# Antibody substitutions against a YgiT-type zinc finger domain protein

The target was a YgiT-type zinc finger domain protein from Eubacteriales.

Target sequence: MIKKCFLCSGKTVKKLVTAENWWGDELTLIENVPAWVCDNCGEQYFEPEVCEELDRLRRTPPAAKRTIQIPVYNFPKTEYL

Starting antibody Fv, numbered sequentially along each chain: VH: EVQLVQSGAEVKKPGESLKISCKGSGYDDVPIIIGWVRQMPGKGLEWMGMINVDSSATRYSPSFQGQVTISADKSITTAYLQWSSLKASDTAMYYCARTPSWSSPAAMAPWGQGTLVTVSS VL: DIVMTQTPLSSPVTLGQPASISCRSSQSVLSFRGNIHLSWLQQRPGQPPRLLIYKASYRVSGVPDRFSGSGAGTDFTLKISRVEAEDVGVYYCMQGLKGQTTFGGGTKVEIK

The predicted pose of the binder on its target:
């Protein structure tokens, strides 16, 4: 049980979140992950068993539930920066 | 309050092995994830990698992959950084620091006091 | 890798005057879910680093309010509104997107 935010000392609330499982430039989303979420700064904390499962899913992913397509565009006016 | 205490300074010769430690105390229920950071004399900070002490899962910076071994002993809440064969270029201050996040290690607190490693012939 | 570039390299300031430190990333440090993975560290002479700011603008508990962070996308700023003698040191930005950490090259703040 994680009662207090590690960084800002705000209150944490247990929620289901979508975790971002990165491996280099590859991103996998894991839905319905139990986490303690700070109600002040939004930091997410996972209990040790959850961290182990996220690592297992990264190493040995099951068949994907679904995939999403994300368009990538060039900014048309870079020289104005 | 969580504190990290590192092993003492080391003076070594090239080719020798070395294992330095980072022991935590005052832990709460948050997973113990320890990152290692090198600071060469007069230089900035370099992230070497990290370990989940509870699971022993490790992640290395590409620059340090194969150069060092990061390990842990969860029974004494200790992380280790290890070289099989030191080089003079390994002379540096080595810090451990705790991160609350395995997936995005952008916050590191607290930090250990540092271990100075000097490698000279 | 995401490269972090800090300016200036050195920032001599008069006590009580403001200091401003810039950090630019080679690519966005915004996560898919919209979190900004950008932090600021302080390293006083002879001491380990200390976390000041995370998520670009959130102060760690116990950090004085004269420290503030701002920015988005690839451009970030740390400001010290009134520099005190204890603020002397080197300041680093850092990012943690994609499961790896990289640091900026550091900015030395010193009293002139």
């Amino acid at each position: 049980m994680i009662k207090k935010c590690f960084l800002c000392s705000g209150k944490t609330v247990k929620k289901l979140v979508t975790a971002e499982n990165w491996w280099g430039d590859e991103l996998t989303l894991i839905e319905n992950v139990p986490a303690w979420v700070c109600d002040n700064c939004g930091e997410q904390y996972f209990e040790p068993e959850v961290c182990e499962e996220l690592d297992r899913l990264r190493r040995t992913p099951p068949a994907a539930k679904r995939t999403i397509q994300i368009p990538v565009y060039n900014f048309p006016k870079t020289e104005y920066l | 309050e969580v504190q990290l205490v590192q092993s003492g300074a080391e003076v070594k010769k090239p080719g020798e092995s070395l294992k330095i430690s980072c022991k935590g105390s005052g832990y709460d229920d948050v997973p113990i994830i320890i990152g290692w950071v090198r600071q060469m004399p007069g230089k900035g900070l370099e992230w070497m990698g990290m370990i989940n002490v509870d699971s022993s899962a490790t992640r290395y910076s590409p620059s340090f992959q194969g150069q060092v071994t990061i390990s842990a002993d969860k029974s004494i809440t200790t992380a280790y950084l290890q070289w099989s064969s030191l080089k003079a270029s390994d002379t540096a201050m080595y810090y451990c620091a705790r991160t609350p996040s395995w997936s995005s290690p952008a916050a590191m607190a607290p930090w250990g006091q540092g271990t100075l490693v000097t490698v000279s012939s | 890798d995401i490269v972090m570039t800090q300016t200036p390299l050195s920032s001599p300031v008069t006590l009580g005057q403001p200091a401003s430190i810039s950090c630019r990333s080679s690519q966005s440090v915004l996560s898919f879910r919209g979190n900004i993975h950008l932090s600021w560290l302080q390293q006083r002479p002879g001491q380990p680093p200390r976390l000041l700011i995370y998520k670009a603008s959130y102060r760690v508990s116990g950090v004085p309010d004269r420290f503030s962070g701002s920015g988005a996308g690839t451009d970030f700023t740390l400001k010290i509104s009134r520099v005190e003698a204890e603020d002397v040191g080197v300041y680093y930005c850092m990012q943690g997107l994609k499961g790896q950490t990289t640091f900026g090259g550091g900015t030395k703040v010193e009293i002139k």

Every structure and change in binding here was predicted by computer, and none was measured.

## 1. Heavy V30L

We began in CDR-H1 with heavy V30L, which enlarged a valine resting against target Ile2. The substitution was predicted to be neutral, so the starting design remained the parent, our best design so far. Leucine met target Phe6 and Tyr45 instead, apparently trading one hydrophobic contact for others of similar value.

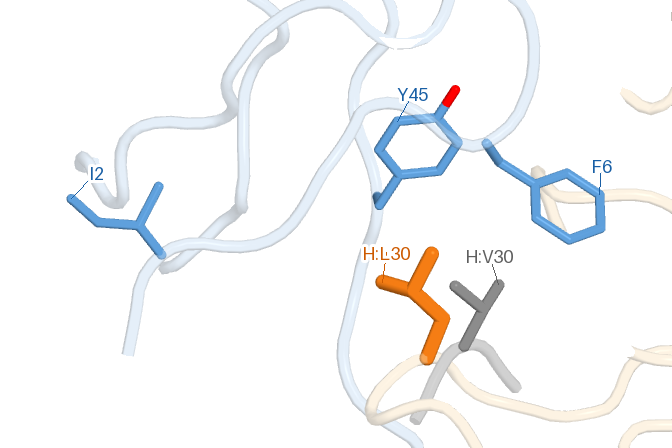
Heavy V30L, with the old side chain in gray, the new one in orange, and target Ile2, Phe6 and Tyr45 in blue. Each close-up shows one of several predicted models, with close polar atoms joined by dashes; the text goes by what most predictions agree on, which may be fewer bonds.

## 2. Light L97I

Light L97I reshaped a CDR-L3 leucine that lay against target Trp22. Predicted binding stayed about level, and the parent was kept. Isoleucine found no lasting partner, suggesting that the leucine's contact had contributed little.

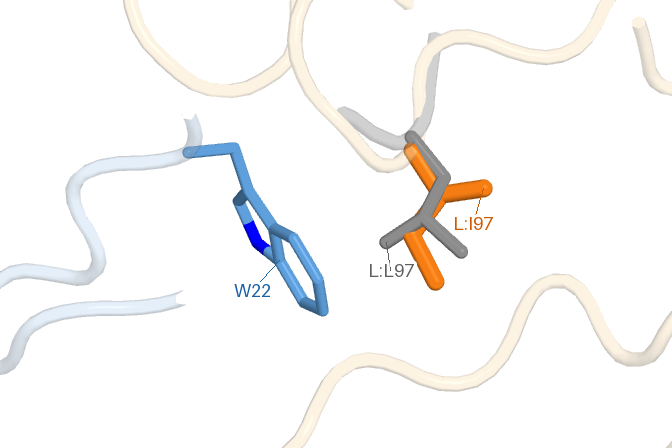
Light L97I beside target Trp22.

## 3. Heavy A57T

Next came heavy A57T in CDR-H2, where alanine had no consistent contact with the target. This candidate was comparable to the parent by the score and was set aside. Threonine leaned on target Asp55, while light Leu97 left target Trp22.

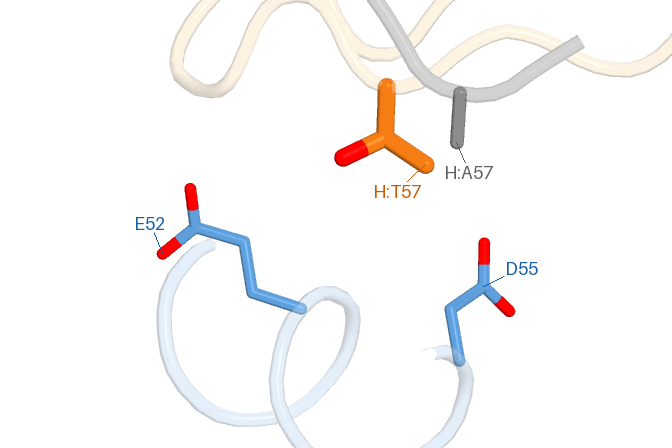
Heavy A57T with target Glu52 and Asp55.

## 4. Heavy A57S

What about a smaller polar group in place of that unengaged alanine? Heavy A57S was predicted to be harmless, though no improvement, and the parent stood. Serine formed hydrogen bonds with target Asp55 and Arg59, which perhaps only repaid the cost of displacing water.

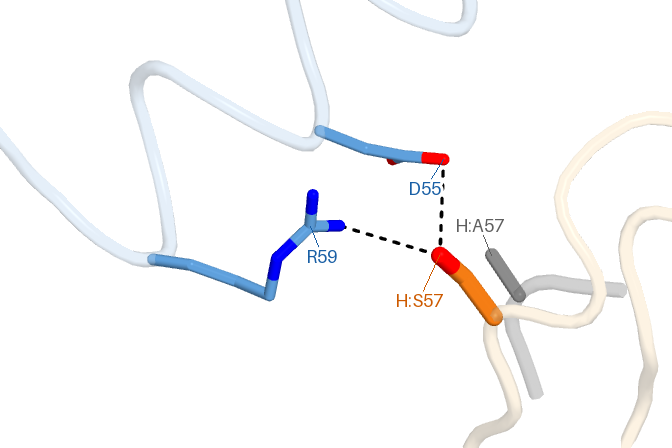
Heavy A57S with target Asp55 and Arg59.

## 5. Heavy A57N and light R33N

Heavy A57N replaced the same alanine, while light R33N replaced a CDR-L1 arginine that touched target Glu20 and hydrogen-bonded to it through the backbone. The pair was predicted to be neutral and was not kept. Heavy Asn57 bonded to target Asp55 and Arg59, as serine had. Light Asn33 lost the packing but retained the backbone bond, which seemed not to require arginine.

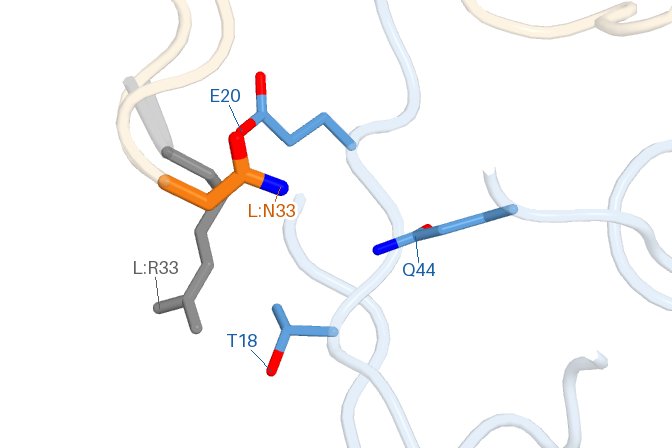
Light R33N with target Thr18, Glu20 and Gln44.

## 6. Heavy D54L

Heavy D54L removed a CDR-H2 aspartate that only grazed target Pro48 and Glu52. The candidate was neither a better nor a poorer predicted binder, so aspartate stayed. Leucine settled against target Pro48, a nonpolar contact that may have been too peripheral to matter.

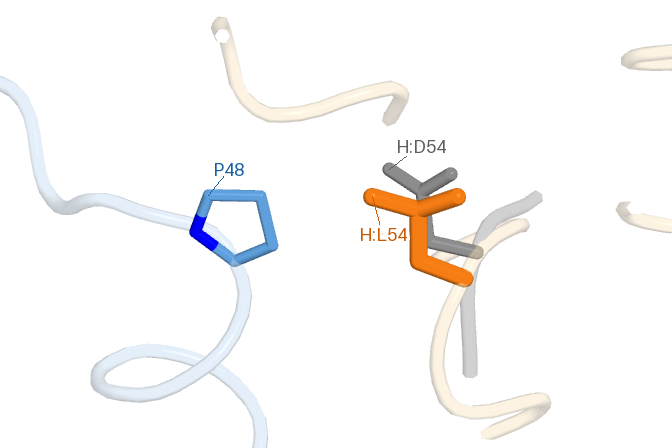
Heavy D54L beside target Pro48.

## 7. Heavy P31Y

Heavy P31Y put a large aromatic ring in CDR-H1, where proline nestled against target Phe46, Glu47, Pro48 and Cys51. Predicted binding hardly changed, and the parent remained. Yet tyrosine held no stable contact, and light Leu97 slipped off target Trp22. The contacts did not explain why these losses were tolerated.

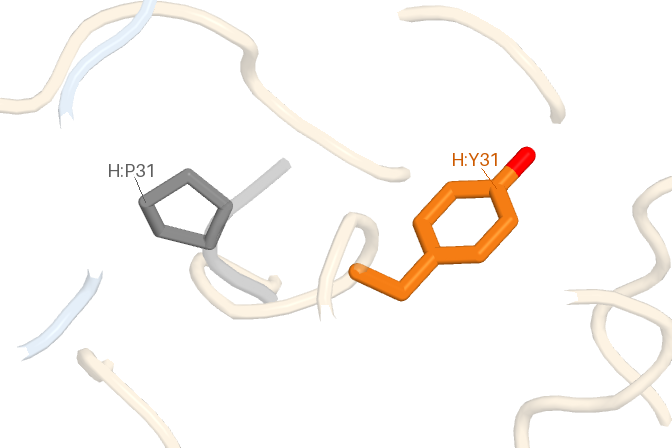
Heavy P31Y, with the old binder overlaid on the new pose and no target residue near enough to draw.

## 8. Light K55V

Light K55V replaced a CDR-L2 lysine that lay along target Glu43, formed a salt bridge with it, and hydrogen-bonded to the backbone of target Cys41 and Gly42. The substitution was predicted to weaken binding and was dropped. No reliable pose emerged, so the new contacts were unknown. A short, uncharged valine presumably could not replace those polar interactions.

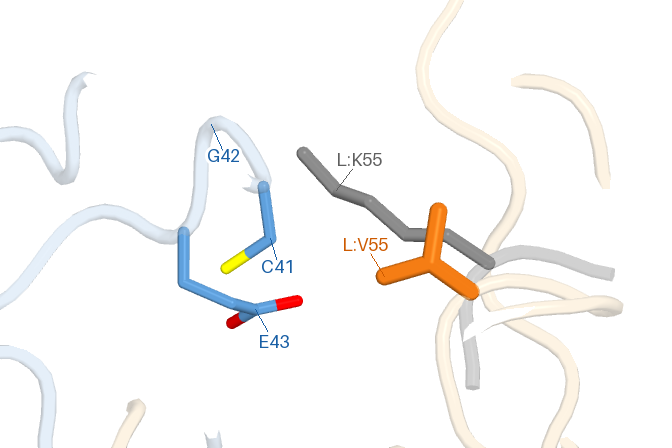
Light K55V with target Cys41, Gly42 and Glu43.

## 9. Heavy S103Q

In CDR-H3, heavy S103Q lengthened a serine that just brushed target Glu20. This was predicted to strengthen binding, and the candidate became the parent. Glutamine hydrogen-bonded to target Asn21 and touched target Leu54, so its longer reach probably helped. Elsewhere, heavy Pro100 gained contact with target Leu7, and light Leu97 lost target Trp22.

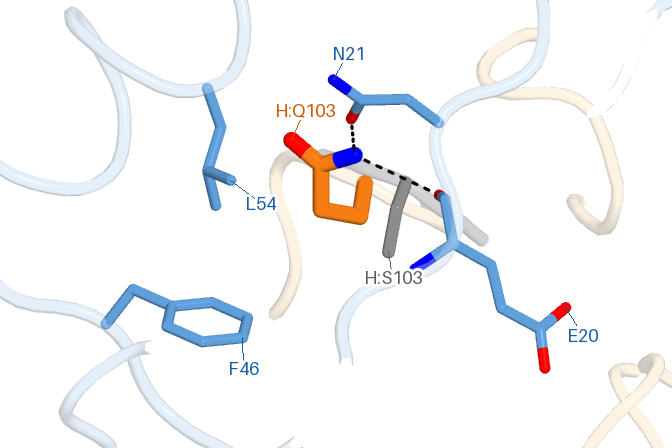
Heavy S103Q with target Glu20, Asn21, Phe46 and Leu54.

## 10. Heavy P105A and light R33L

Heavy P105A changed a CDR-H3 proline with no regular target partner. Light R33L changed the arginine that now rested on target Thr18 and Glu20, with a backbone bond to the latter. Together they gave a better predicted binder, and both entered the parent.

Light Leu33 preserved the arginine's contacts, and heavy Ala105 remained unengaged. Heavy Ser55 gained a hydrogen bond to target Asp55, and light Ser61 met target Cys8. Meanwhile, heavy Pro100 left target Phe6, and heavy Gln103 lost its bond to target Asn21. A more flexible loop or leucine's compact nonpolar surface might have helped, but neither substitution was tested alone.

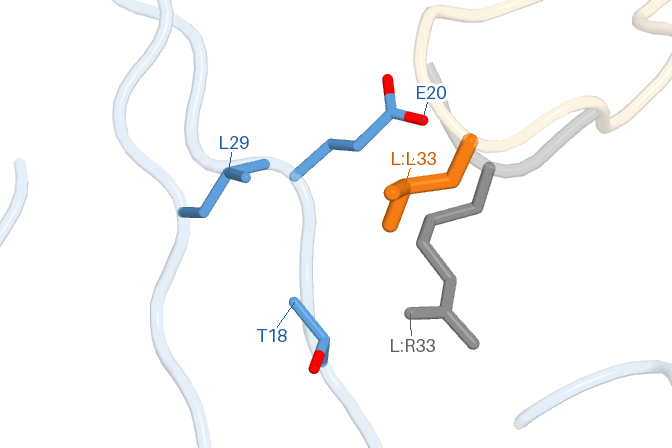
Light R33L with target Thr18, Glu20 and Leu29.

## 11. Heavy N52P and light S31H

Heavy N52P replaced a CDR-H2 asparagine skimming target Cys51 and Asp55, and light S31H replaced a CDR-L1 serine hydrogen-bonded to target Glu20. The combination was predicted to be deleterious and was discarded. Histidine kept that bond and added packing, whereas proline made no sustained contact. Hydrogen bonds vanished between heavy Ser55 and target Asp55, and between light Ser61 and target Ser9. Proline may have distorted its loop, although histidine could have shared the blame.

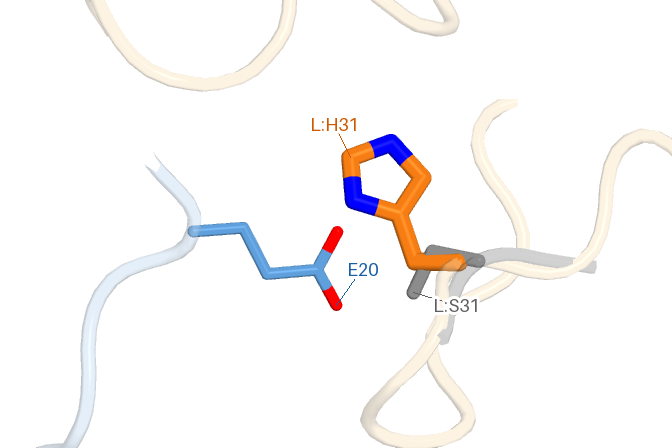
Light S31H beside target Glu20.

## 12. Light F32M and light V60A

Light F32M altered a CDR-L1 phenylalanine that covered target Leu27 and Leu29 and made a backbone bond to target Glu20. Light V60A trimmed a CDR-L2 valine that scarcely reached target Leu7. By the score, this candidate was inferior, and the parent stood.

Methionine kept the backbone bond and touched target Leu27 and Ile70, but not Leu29. Alanine still grazed target Leu7, which heavy Ala107 now contacted, and heavy Pro100 regained target Phe6. The broad ring perhaps suited the leucine patch better, though the two substitutions' effects could not be separated.

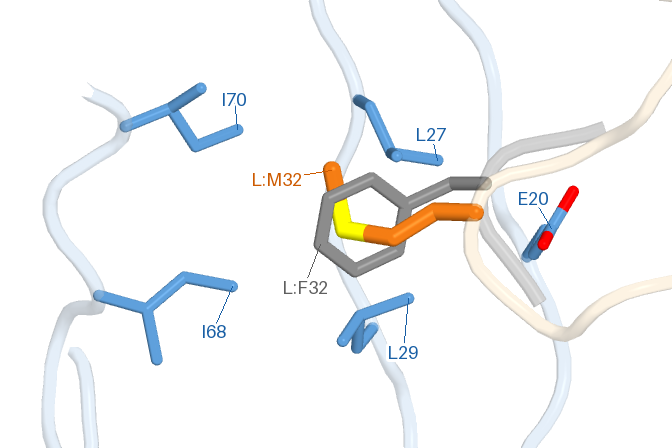
Light F32M with target Glu20, Leu27, Leu29, Ile68 and Ile70.

## 13. Heavy W102Q

Heavy W102Q removed a CDR-H3 tryptophan lying against target Arg58. It was predicted to be neutral and was not adopted. Glutamine touched target Phe46 and Cys51, heavy Pro100 regained target Phe6, and heavy Ser101 hydrogen-bonded to target Glu43 and the backbone of target Gln44. These gains plausibly offset the missing ring.

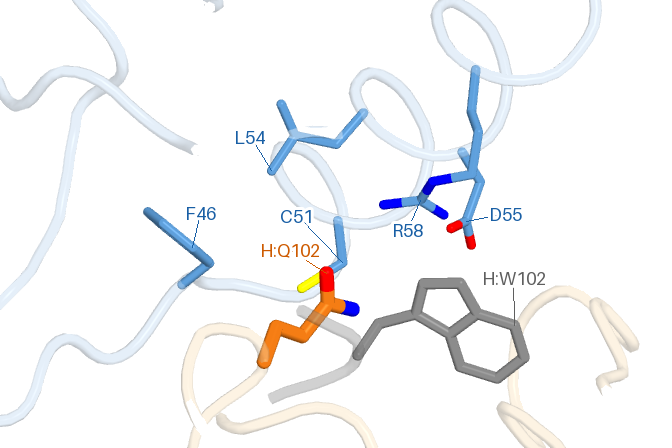
Heavy W102Q with target Phe46, Cys51, Leu54, Asp55 and Arg58.

## 14. Heavy Y27W

Back in CDR-H1, heavy Y27W enlarged a tyrosine with no persistent target contact. The candidate roughly tied with the parent by the score, so tyrosine stayed. Tryptophan did not engage the target either, which probably explained the tie.

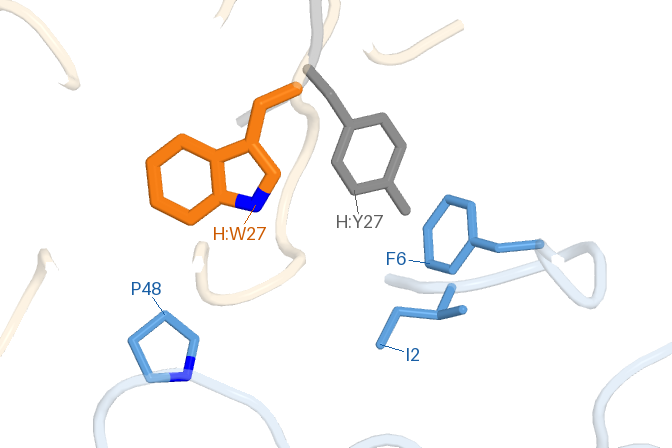
Heavy Y27W with target Ile2, Phe6 and Pro48.

## 15. Heavy Y27V

Heavy Y27V shrank that same unengaged tyrosine. Again predicted binding held level, leaving the parent unchanged. Valine found no partner, although heavy Asp29 reached target Met1. Side-chain size seemed to matter little here.

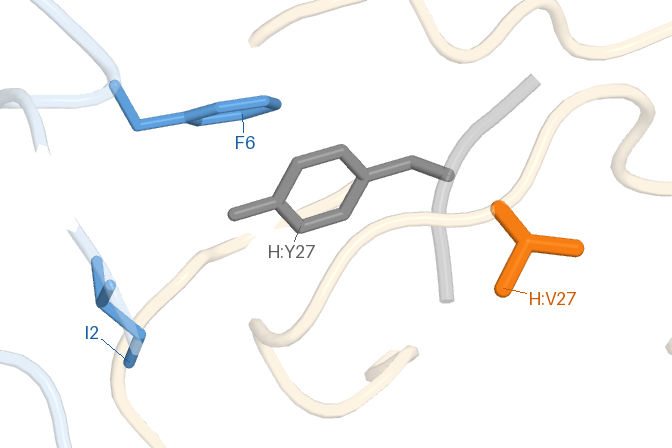
Heavy Y27V with target Ile2 and Phe6.

## 16. Heavy P31A

Heavy P31A revisited the CDR-H1 proline, now seated against target Glu47, Pro48 and Cys51. The substitution was predicted to be beneficial and joined the parent. Alanine still touched target Cys51 and formed a backbone-to-backbone hydrogen bond with target Phe46. Heavy Val30 also met target Tyr45, heavy Ser55 packed against target Asp55, and heavy Arg59 bonded to the backbone of target Trp22.

Why alanine? Proline lacks a backbone NH, and supplying one likely allowed the bond to target Phe46. Tyrosine had offered an NH too, but may have been too bulky to bring it close.

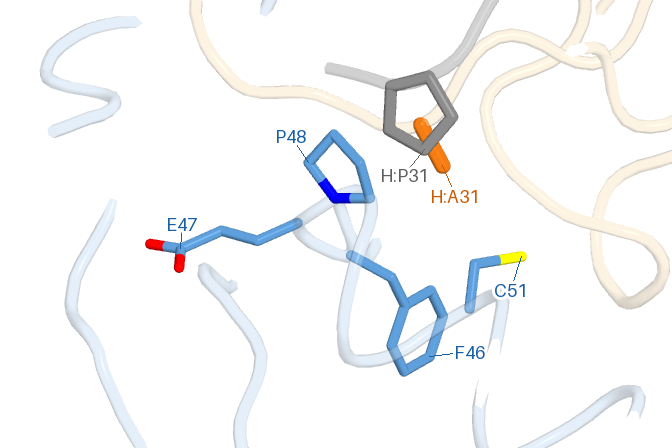
Heavy P31A with target Phe46, Glu47, Pro48 and Cys51.

## 17. Light K55A

Light K55A cut back the lysine that still paired with target Glu43 and bonded to the backbone of target Cys41 and Gly42. The result was a poorer predicted binder, so lysine stayed. Alanine held none of those contacts. Heavy Asp28 left target Phe6 as heavy Arg98 met it, heavy Pro100 lost target Tyr45, and heavy Gln103 exchanged a bond to the backbone of target Glu20 for packing. As with valine, losing the long, positive side chain was the likely cause.

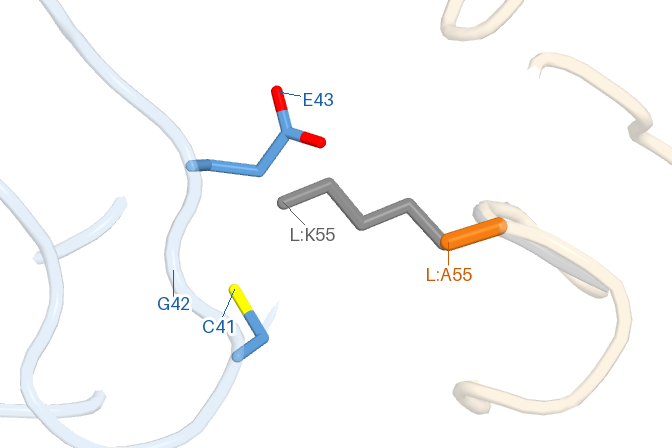
Light K55A with target Cys41, Gly42 and Glu43.

## What the predictions favored

Candidate 16 was the best overall, carrying heavy P31A, S103Q and P105A with light R33L. It was a far better predicted binder than the start, with an interface modelled at moderate confidence.

Final sequence: VH: EVQLVQSGAEVKKPGESLKISCKGSGYDDVAIIIGWVRQMPGKGLEWMGMINVDSSATRYSPSFQGQVTISADKSITTAYLQWSSLKASDTAMYYCARTPSWQSAAAMAPWGQGTLVTVSS VL: DIVMTQTPLSSPVTLGQPASISCRSSQSVLSFLGNIHLSWLQQRPGQPPRLLIYKASYRVSGVPDRFSGSGAGTDFTLKISRVEAEDVGVYYCMQGLKGQTTFGGGTKVEIK

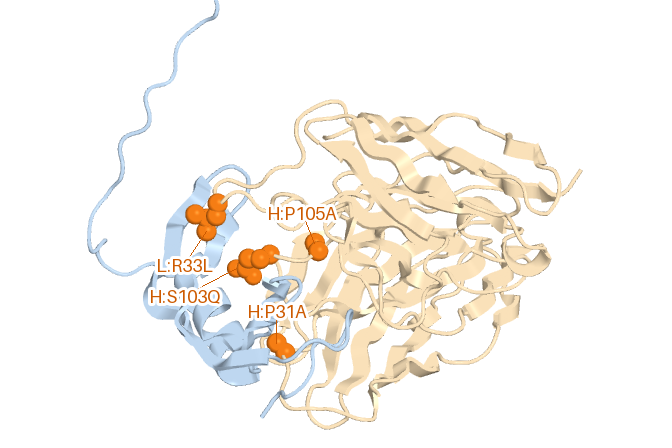
The final complex, with the target in pale blue, the binder in pale orange, and side chains that differ from the start as orange spheres.

So what did this target want? Most clearly, the predictions favored lysine at light 55, reaching target Glu43 and the neighboring backbone. They also favored a small residue with a free NH at heavy 31, facing target Phe46, and a longer polar side chain at heavy 103, near target Glu20.

Paired substitutions gave weaker support for alanine at heavy 105, and for phenylalanine at light 32 and leucine at light 33 around target Leu29. Light Tyr54 and Ser61 on target Leu7, and light Lys98 opposite target Asp25, also carried the modelled interface but were never varied.

Extra contacts from heavy 54 or 57 brought no predicted gain, nor did resizing heavy 27. The predictions argued against short, nonpolar residues at light 55 and, as pairs, against heavy N52P with light S31H and light F32M with light V60A.